# A helical minibinder against a Clp protease subunit

The target was the ATP-dependent Clp protease proteolytic subunit from Streptacidiphilus: MPTDRLRDPFREQLLEQRVVTLTGPLDDTACAEAAAELLHLDRADPGRELSLYLNSSGGALTPLLGLVDVVRSLACPVQTVCLGHAERTAAVLLAVGTPGRRVVMPQARLLLAHPSPETEPDGHPLAAEELMHHADSWERRLRAVEALLAEVTGTSVERVRHDLEHGLAMGAEQAVGYGLADTIGRRPPNG

The starting binder had 63 residues: MTRKERIRAAFMDELWAKLINQVRPVRKLERESGDHALAIRLTNEHIADQYRRAREQDARLAQ

Folding the sequences together gives this model.
Amino acid sequence: MPTDRLRDPFREQLLEQRVVTLTGPLDDTACAEAAAELLHLDRADPGRELSLYLNSSGGALTPLLGLVDVVRSLACPVQTVCLGHAERTAAVLLAVGTPGRRVVMPQARLLLAHPSPETEPDGHPLAAEELMHHADSWERRLRAVEALLAEVTGTSVERVRHDLEHGLAMGAEQAVGYGLADTIGRRPPNG
Amino acid sequence: MTRKERIRAAFMDELWAKLINQVRPVRKLERESGDHALAIRLTNEHIADQYRRAREQDARLAQ
């Protein structure tokens, strides 16, 4: 079974072509590695487009928001490409790509829905006030995602909140119509 | 981690997610009413329920 320390040779070849890949869960490790790769590529050739390939059901909200900050801080234009699926936090990553450069493949599936709250790390007994503080923090992060999606899609925050709360599945045409992407591609770039 | 430990960890993660989402409306109620004591009481009821459900899961895993 491969570990984080055994690099996929295709991943390394794609990095040489300025393509960062996110397949599978978007946990702390995946988001941190993607952020480092994006920053490295941005520094290596500032202003030259880089691509972020997505095939993921999403993951935790806090590492996503950190990765979004990185993506939006780059000097390079960022192409985002949804291959098989982009759900929950992965749909947010698709939508924060550089306007005009956000691509969904024809058979891609997208889902807008709230992510699950992050696991309490220590398992300590909770006082009610501590738990209420955690609930407030989670609420603020959910509102931040809603505001971000409304900004990058042009959809009202009220509609975004509704769709995230109830779940909204979309195909490629619907995703472009919603503003999550700009175009439907035929096949992923060979980077 | 053993298989039972993994099953328990996943169950506790689900309980935590449920607990957080149960407390969000309590906070809304508190903001609207100003009644902090009620919010504390309702939150403690949710915490007690979480502990009860965790004990029930531990009993099931012990069988």

The site comprised a target loop, H114 to A127, and the helix after it. Residues numbered above 100 here belong to the target, and all others to the binder. From the binder's first helix, W16, A17 and I20 met the loop, while I20 and V23 covered a largely hydrophobic face that included L131, M132, A135 and W138. R24 and R27 paired with the acidic E139 and D136, respectively. From the second helix, I40, T43 and I47 gathered around A128.

All structures and binding effects were predicted by a model, so experiments might show something different.

## The face of the target helix

The first mutant, R24N/N44K, greatly reduced predicted binding. R24 had formed a salt bridge with E139, although it lay near the like-charged R143, and N44 had only grazed A128. The mutant could not be placed reliably on the target, leaving the cause unresolved.

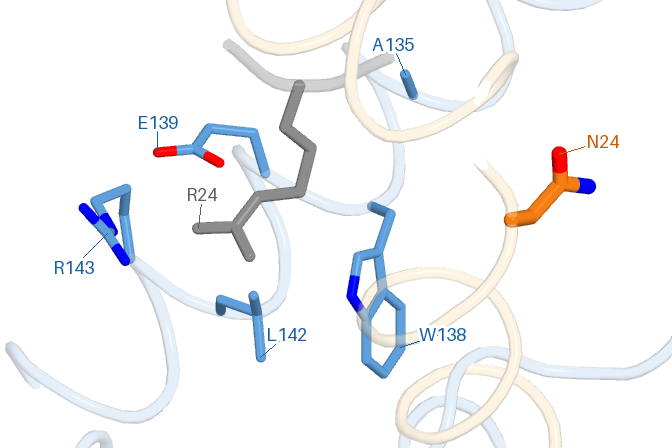
R24N overlaid on the earlier pose near target E139 and R143, with the old side chain gray, the new one orange and target residues blue. In every panel, a dashed line is a polar contact in that particular model; a bond that most other predictions lack is treated as absent in the text.

Predicted binding was also sharply reduced by L19V/I20T/E30M/I47K. L19 and I47 had rested on L131, I20 had lain between loop and helix, and E30 had brushed M132. No dependable complex emerged, plausibly because smaller or more polar side chains at 19, 20 and 47 suited this hydrophobic surface poorly.

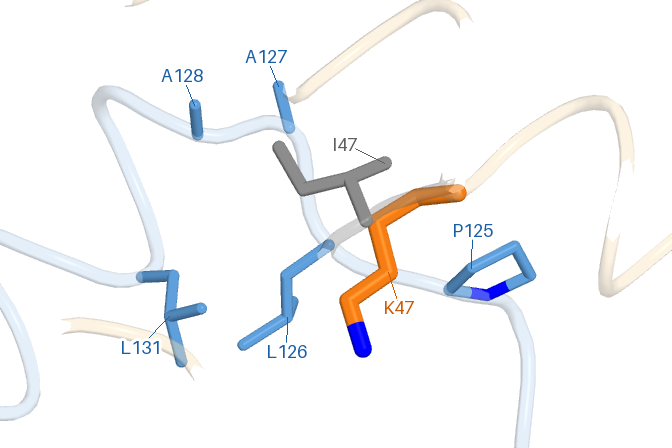
I47K beside target L126, A128 and L131.

V23Y/R27E left predicted binding much reduced. The binding mode became uncertain, but tyrosine may have crowded the space valine filled among L131, M132 and A135. Glutamate also put a negative charge where arginine had paired with D136.

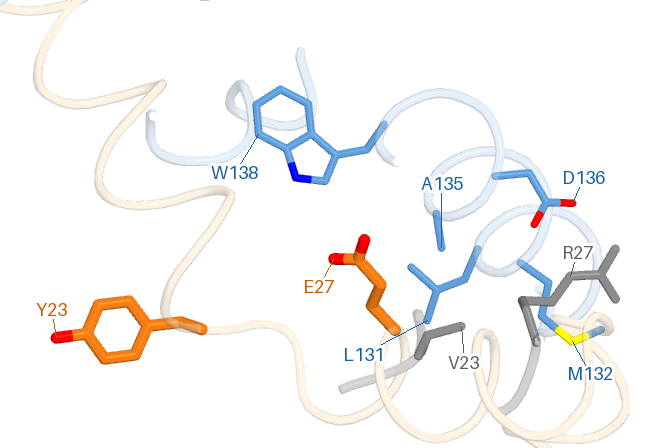
V23Y/R27E overlaid on the earlier pose near target L131, M132, A135 and D136.

## Around W138 and E139

R24M/I40L improved predicted binding and became the running best. M24 gave up the salt bridge and lay against A135, W138, E139 and L142, while binder R31 took over the pairing with E139. L40 touched A128 and M132 more lightly than isoleucine had. Added nonpolar packing and relief of repulsion from R143 could explain the gain, though neither mutation was tested alone.

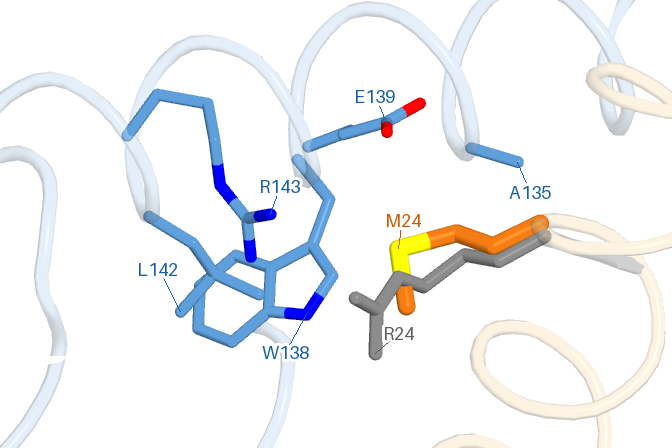
R24M among target A135, W138, E139, L142 and R143.

Adding N21Y improved predicted binding again, and it was carried forward. Asparagine had scarcely reached P117 and W138. Tyrosine packed against both, as well as H114 and L142, and hydrogen-bonded to W138 and the P115 backbone. M24 lost its contacts with W138 and L142, so a ring with a polar tip apparently served this junction of loop and helix better.

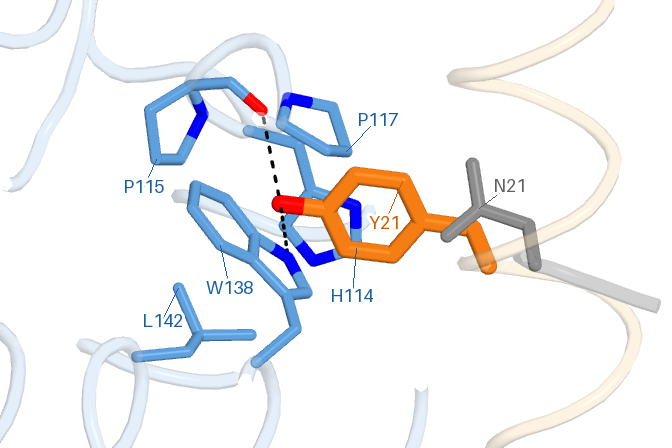
N21Y among target H114, P115, P117, W138 and L142.

With Y21F/R31K, predicted binding was greatly reduced. Phenylalanine kept most of the ring contacts but lost L142 and, lacking a hydroxyl, both hydrogen bonds. Lysine paired only with D136, whereas arginine had bridged D136 and E139. Both conservative mutations thus removed polar interactions, and either could have been responsible.

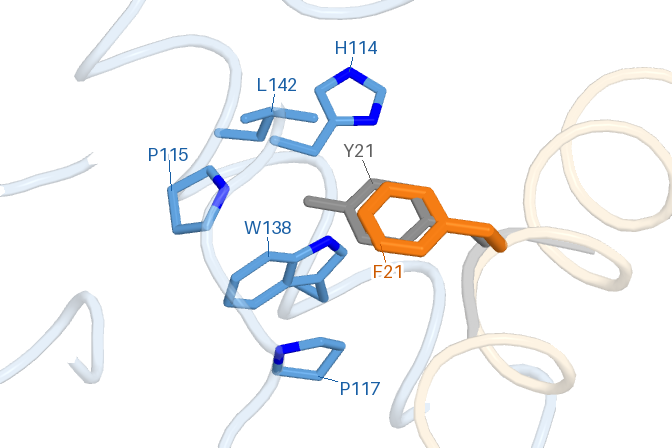
Y21F beside target P115, P117, W138 and L142.

R31A/H36N strongly reduced predicted binding and gave no reliable complex. Alanine could not maintain the salt bridges to D136 and E139, which seemed a likelier cause than losing the faint contacts of H36 with E129 and M132.

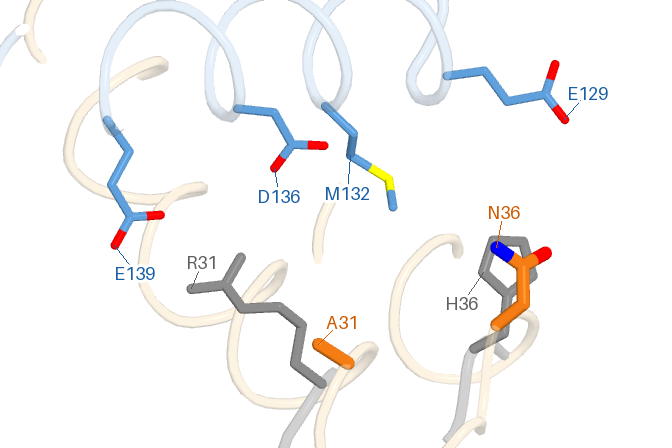
R31A/H36N near target E129, M132, D136 and E139.

## The hydrophobic center and its borders

The A17I/I20E mutant showed far lower predicted binding than the running best. A17 had sat on P117, and I20 among P117, H134, A135 and W138. The new arrangement was uncertain, but burying a carboxylate there would probably be costly, and isoleucine at 17 may have crowded the proline.

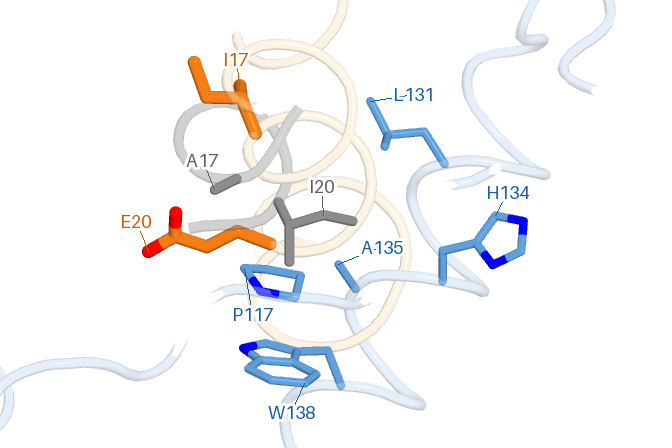
A17I/I20E overlaid on the earlier pose near target P117, H134, A135 and W138.

D13K/Y21N/M24K/Y51H severely reduced predicted binding, with no trustworthy placement. It removed the aspartate that hydrogen-bonded to T119 and the tyrosine beside W138, returned a positive charge near R143, and altered a light contact with P125 and L126. Given the earlier effect of N21Y, its reversal probably contributed.

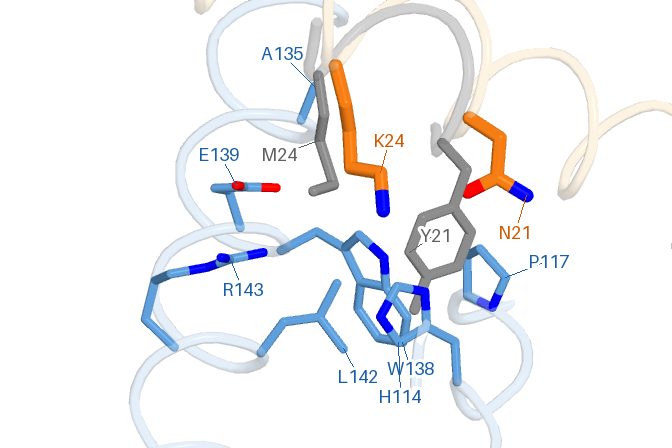
Y21N/M24K near target P117, W138, E139 and R143.

For L19F/Y51L, predicted binding was much reduced. F19 still met L131, but binder V23 and T43 both lost contact with that residue, and L51 did not keep tyrosine's light touch on P125 and L126. The larger ring at 19 may have disturbed the packing shared around L131.

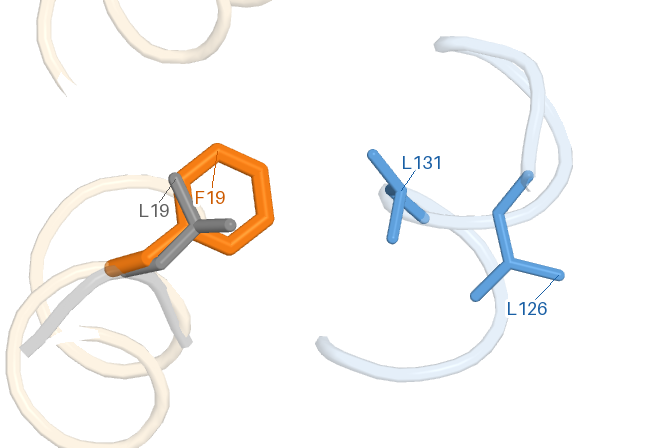
L19F beside target L126 and L131.

R27W/N44V brought a large reduction in predicted binding, and no clear pose was found. Tryptophan could not replace the salt bridge from R27 to D136. Valine, a relatively poor helix former, may also have unsettled the second helix near A128.

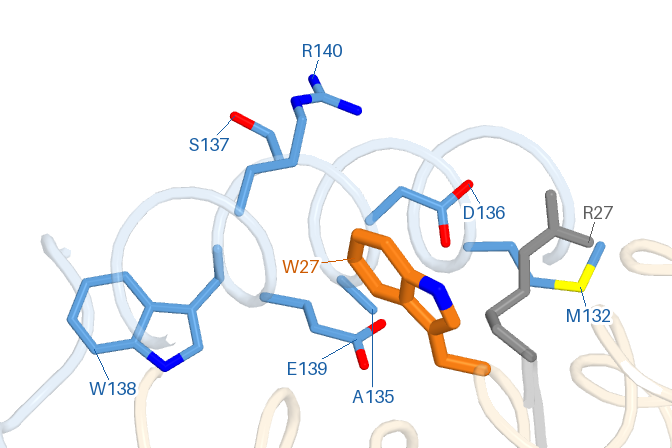
R27W overlaid on the earlier pose near target M132, D136 and E139.

Y21N/M24R/L40I/N44A likewise greatly reduced predicted binding and left the complex undefined. It undid every retained mutation, including the tyrosine against W138, and so amounted to the starting binder with N44A. This hinted that N44 mattered, although its marginal contact with A128 did not explain why.

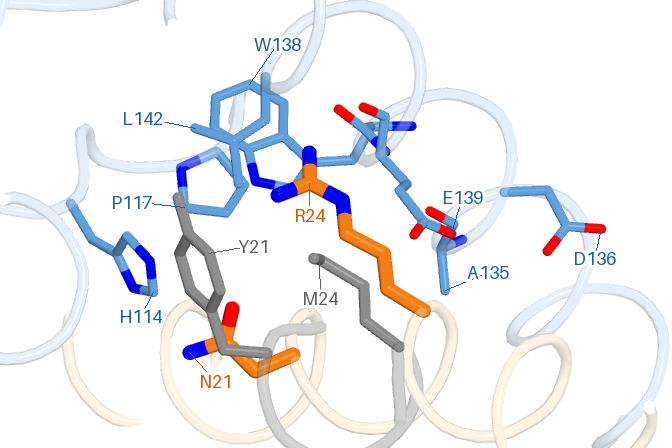
Y21N/M24R overlaid on the earlier pose near target P117, W138, E139 and L142.

Predicted binding was steeply reduced with I20R/I47T. No credible pose was available, but a long, charged arginine probably fitted badly between P117 and W138, and threonine offered less nonpolar surface to A128 and L131.

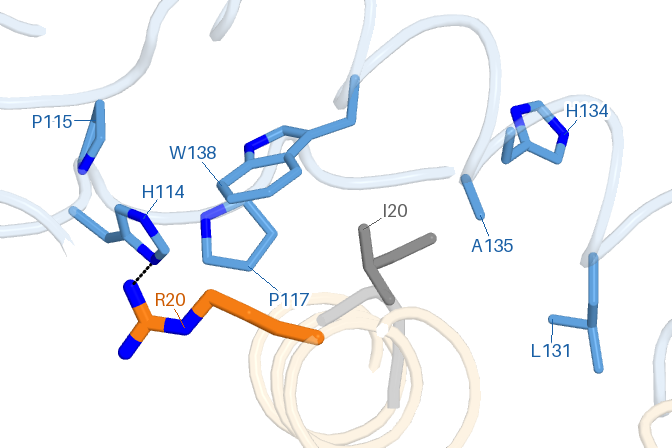
I20R among target P117, H134, A135 and W138.

I20M alone reduced predicted binding. Methionine retained the contacts with P117, H134, A135 and W138, and binder R27 even gained a hydrogen bond to the M132 backbone, so the contacts did not explain the loss. The more rigid, branched isoleucine may simply have fitted better.

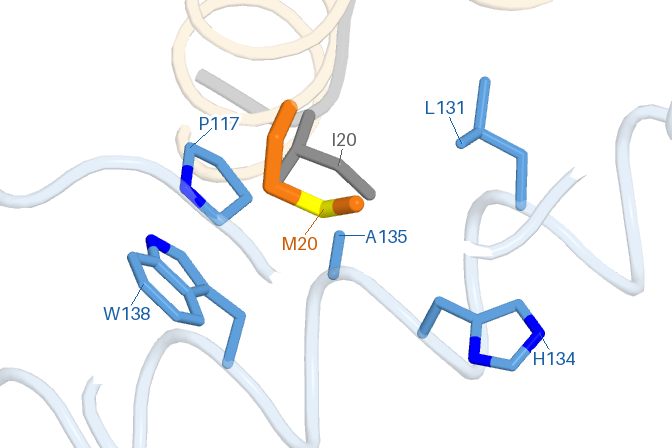
I20M among target P117, L131, H134, A135 and W138.

## The loop from T119 to P125

D13K/W16Q/Q50F/R53E improved predicted binding and became the running best. K13 lost the hydrogen bond to T119. Q16 gave up tryptophan's contacts with L126, L131 and H134, lay along T119, E120 and G123, and hydrogen-bonded to the backbone of E120 instead of E118. F50 reached P125, where glutamine had made no lasting contact, and position 53 stayed off the interface.

Elsewhere, L19 gained P125, Y51 hydrogen-bonded to H124 and R27 to the M132 backbone, while I20 lost A135 and T43 lost L131. A broader hold on the loop may have outweighed the losses, but no single mutation could be credited.

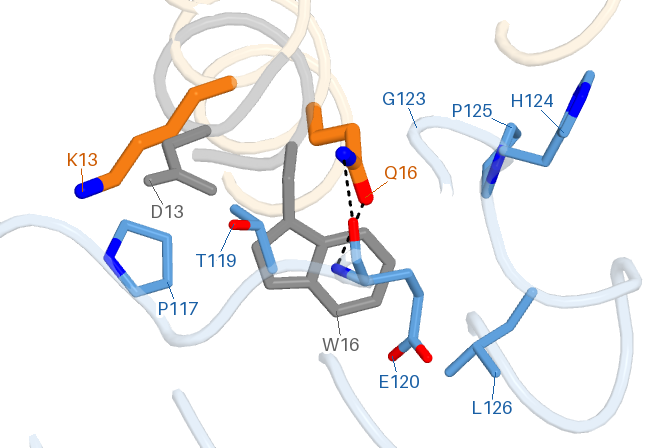
D13K/W16Q beside target T119, E120, G123 and P125.

## The interface as a whole

The best design overall carried D13K/W16Q/N21Y/R24M/I40L/Q50F/R53E. Its interface was modelled with confidence, and its predicted binding was greatly improved over the start.

Its sequence was: MTRKERIRAAFMKELQAKLIYQVMPVRKLERESGDHALALRLTNEHIADFYREAREQDARLAQ

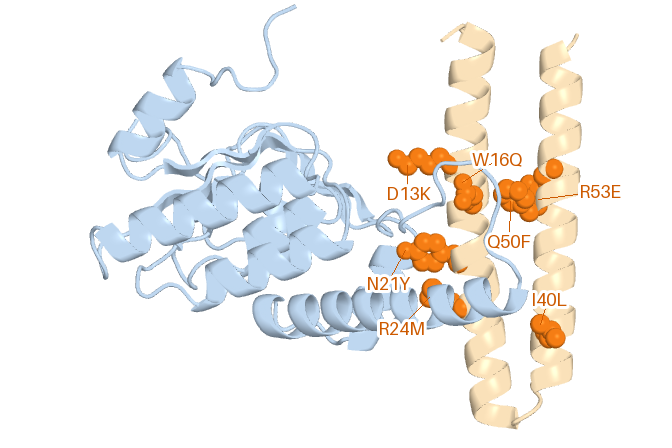
The final complex, with the target pale blue, the binder pale orange and side chains differing from the start as orange spheres.

The predictions favored an aliphatic center of L19, I20, V23 and I47 over the surface formed by P117, A128, L131, A135 and W138. Beside it they favored tyrosine at 21, the only individually demonstrated gain, which supplied both packing and hydrogen bonds. Combined mutants supported methionine at 24, arginines at 27 and 31 facing D136 and E139, glutamine at 16 along the loop backbone, and aromatic rings at 50 and 51 against P125.

The predictions disfavored methionine at 20 and, in combination with other changes, polar or charged residues at 20 and 47, bulky rings at 19 and 23, and replacement of Y21, R27, R31 or N44.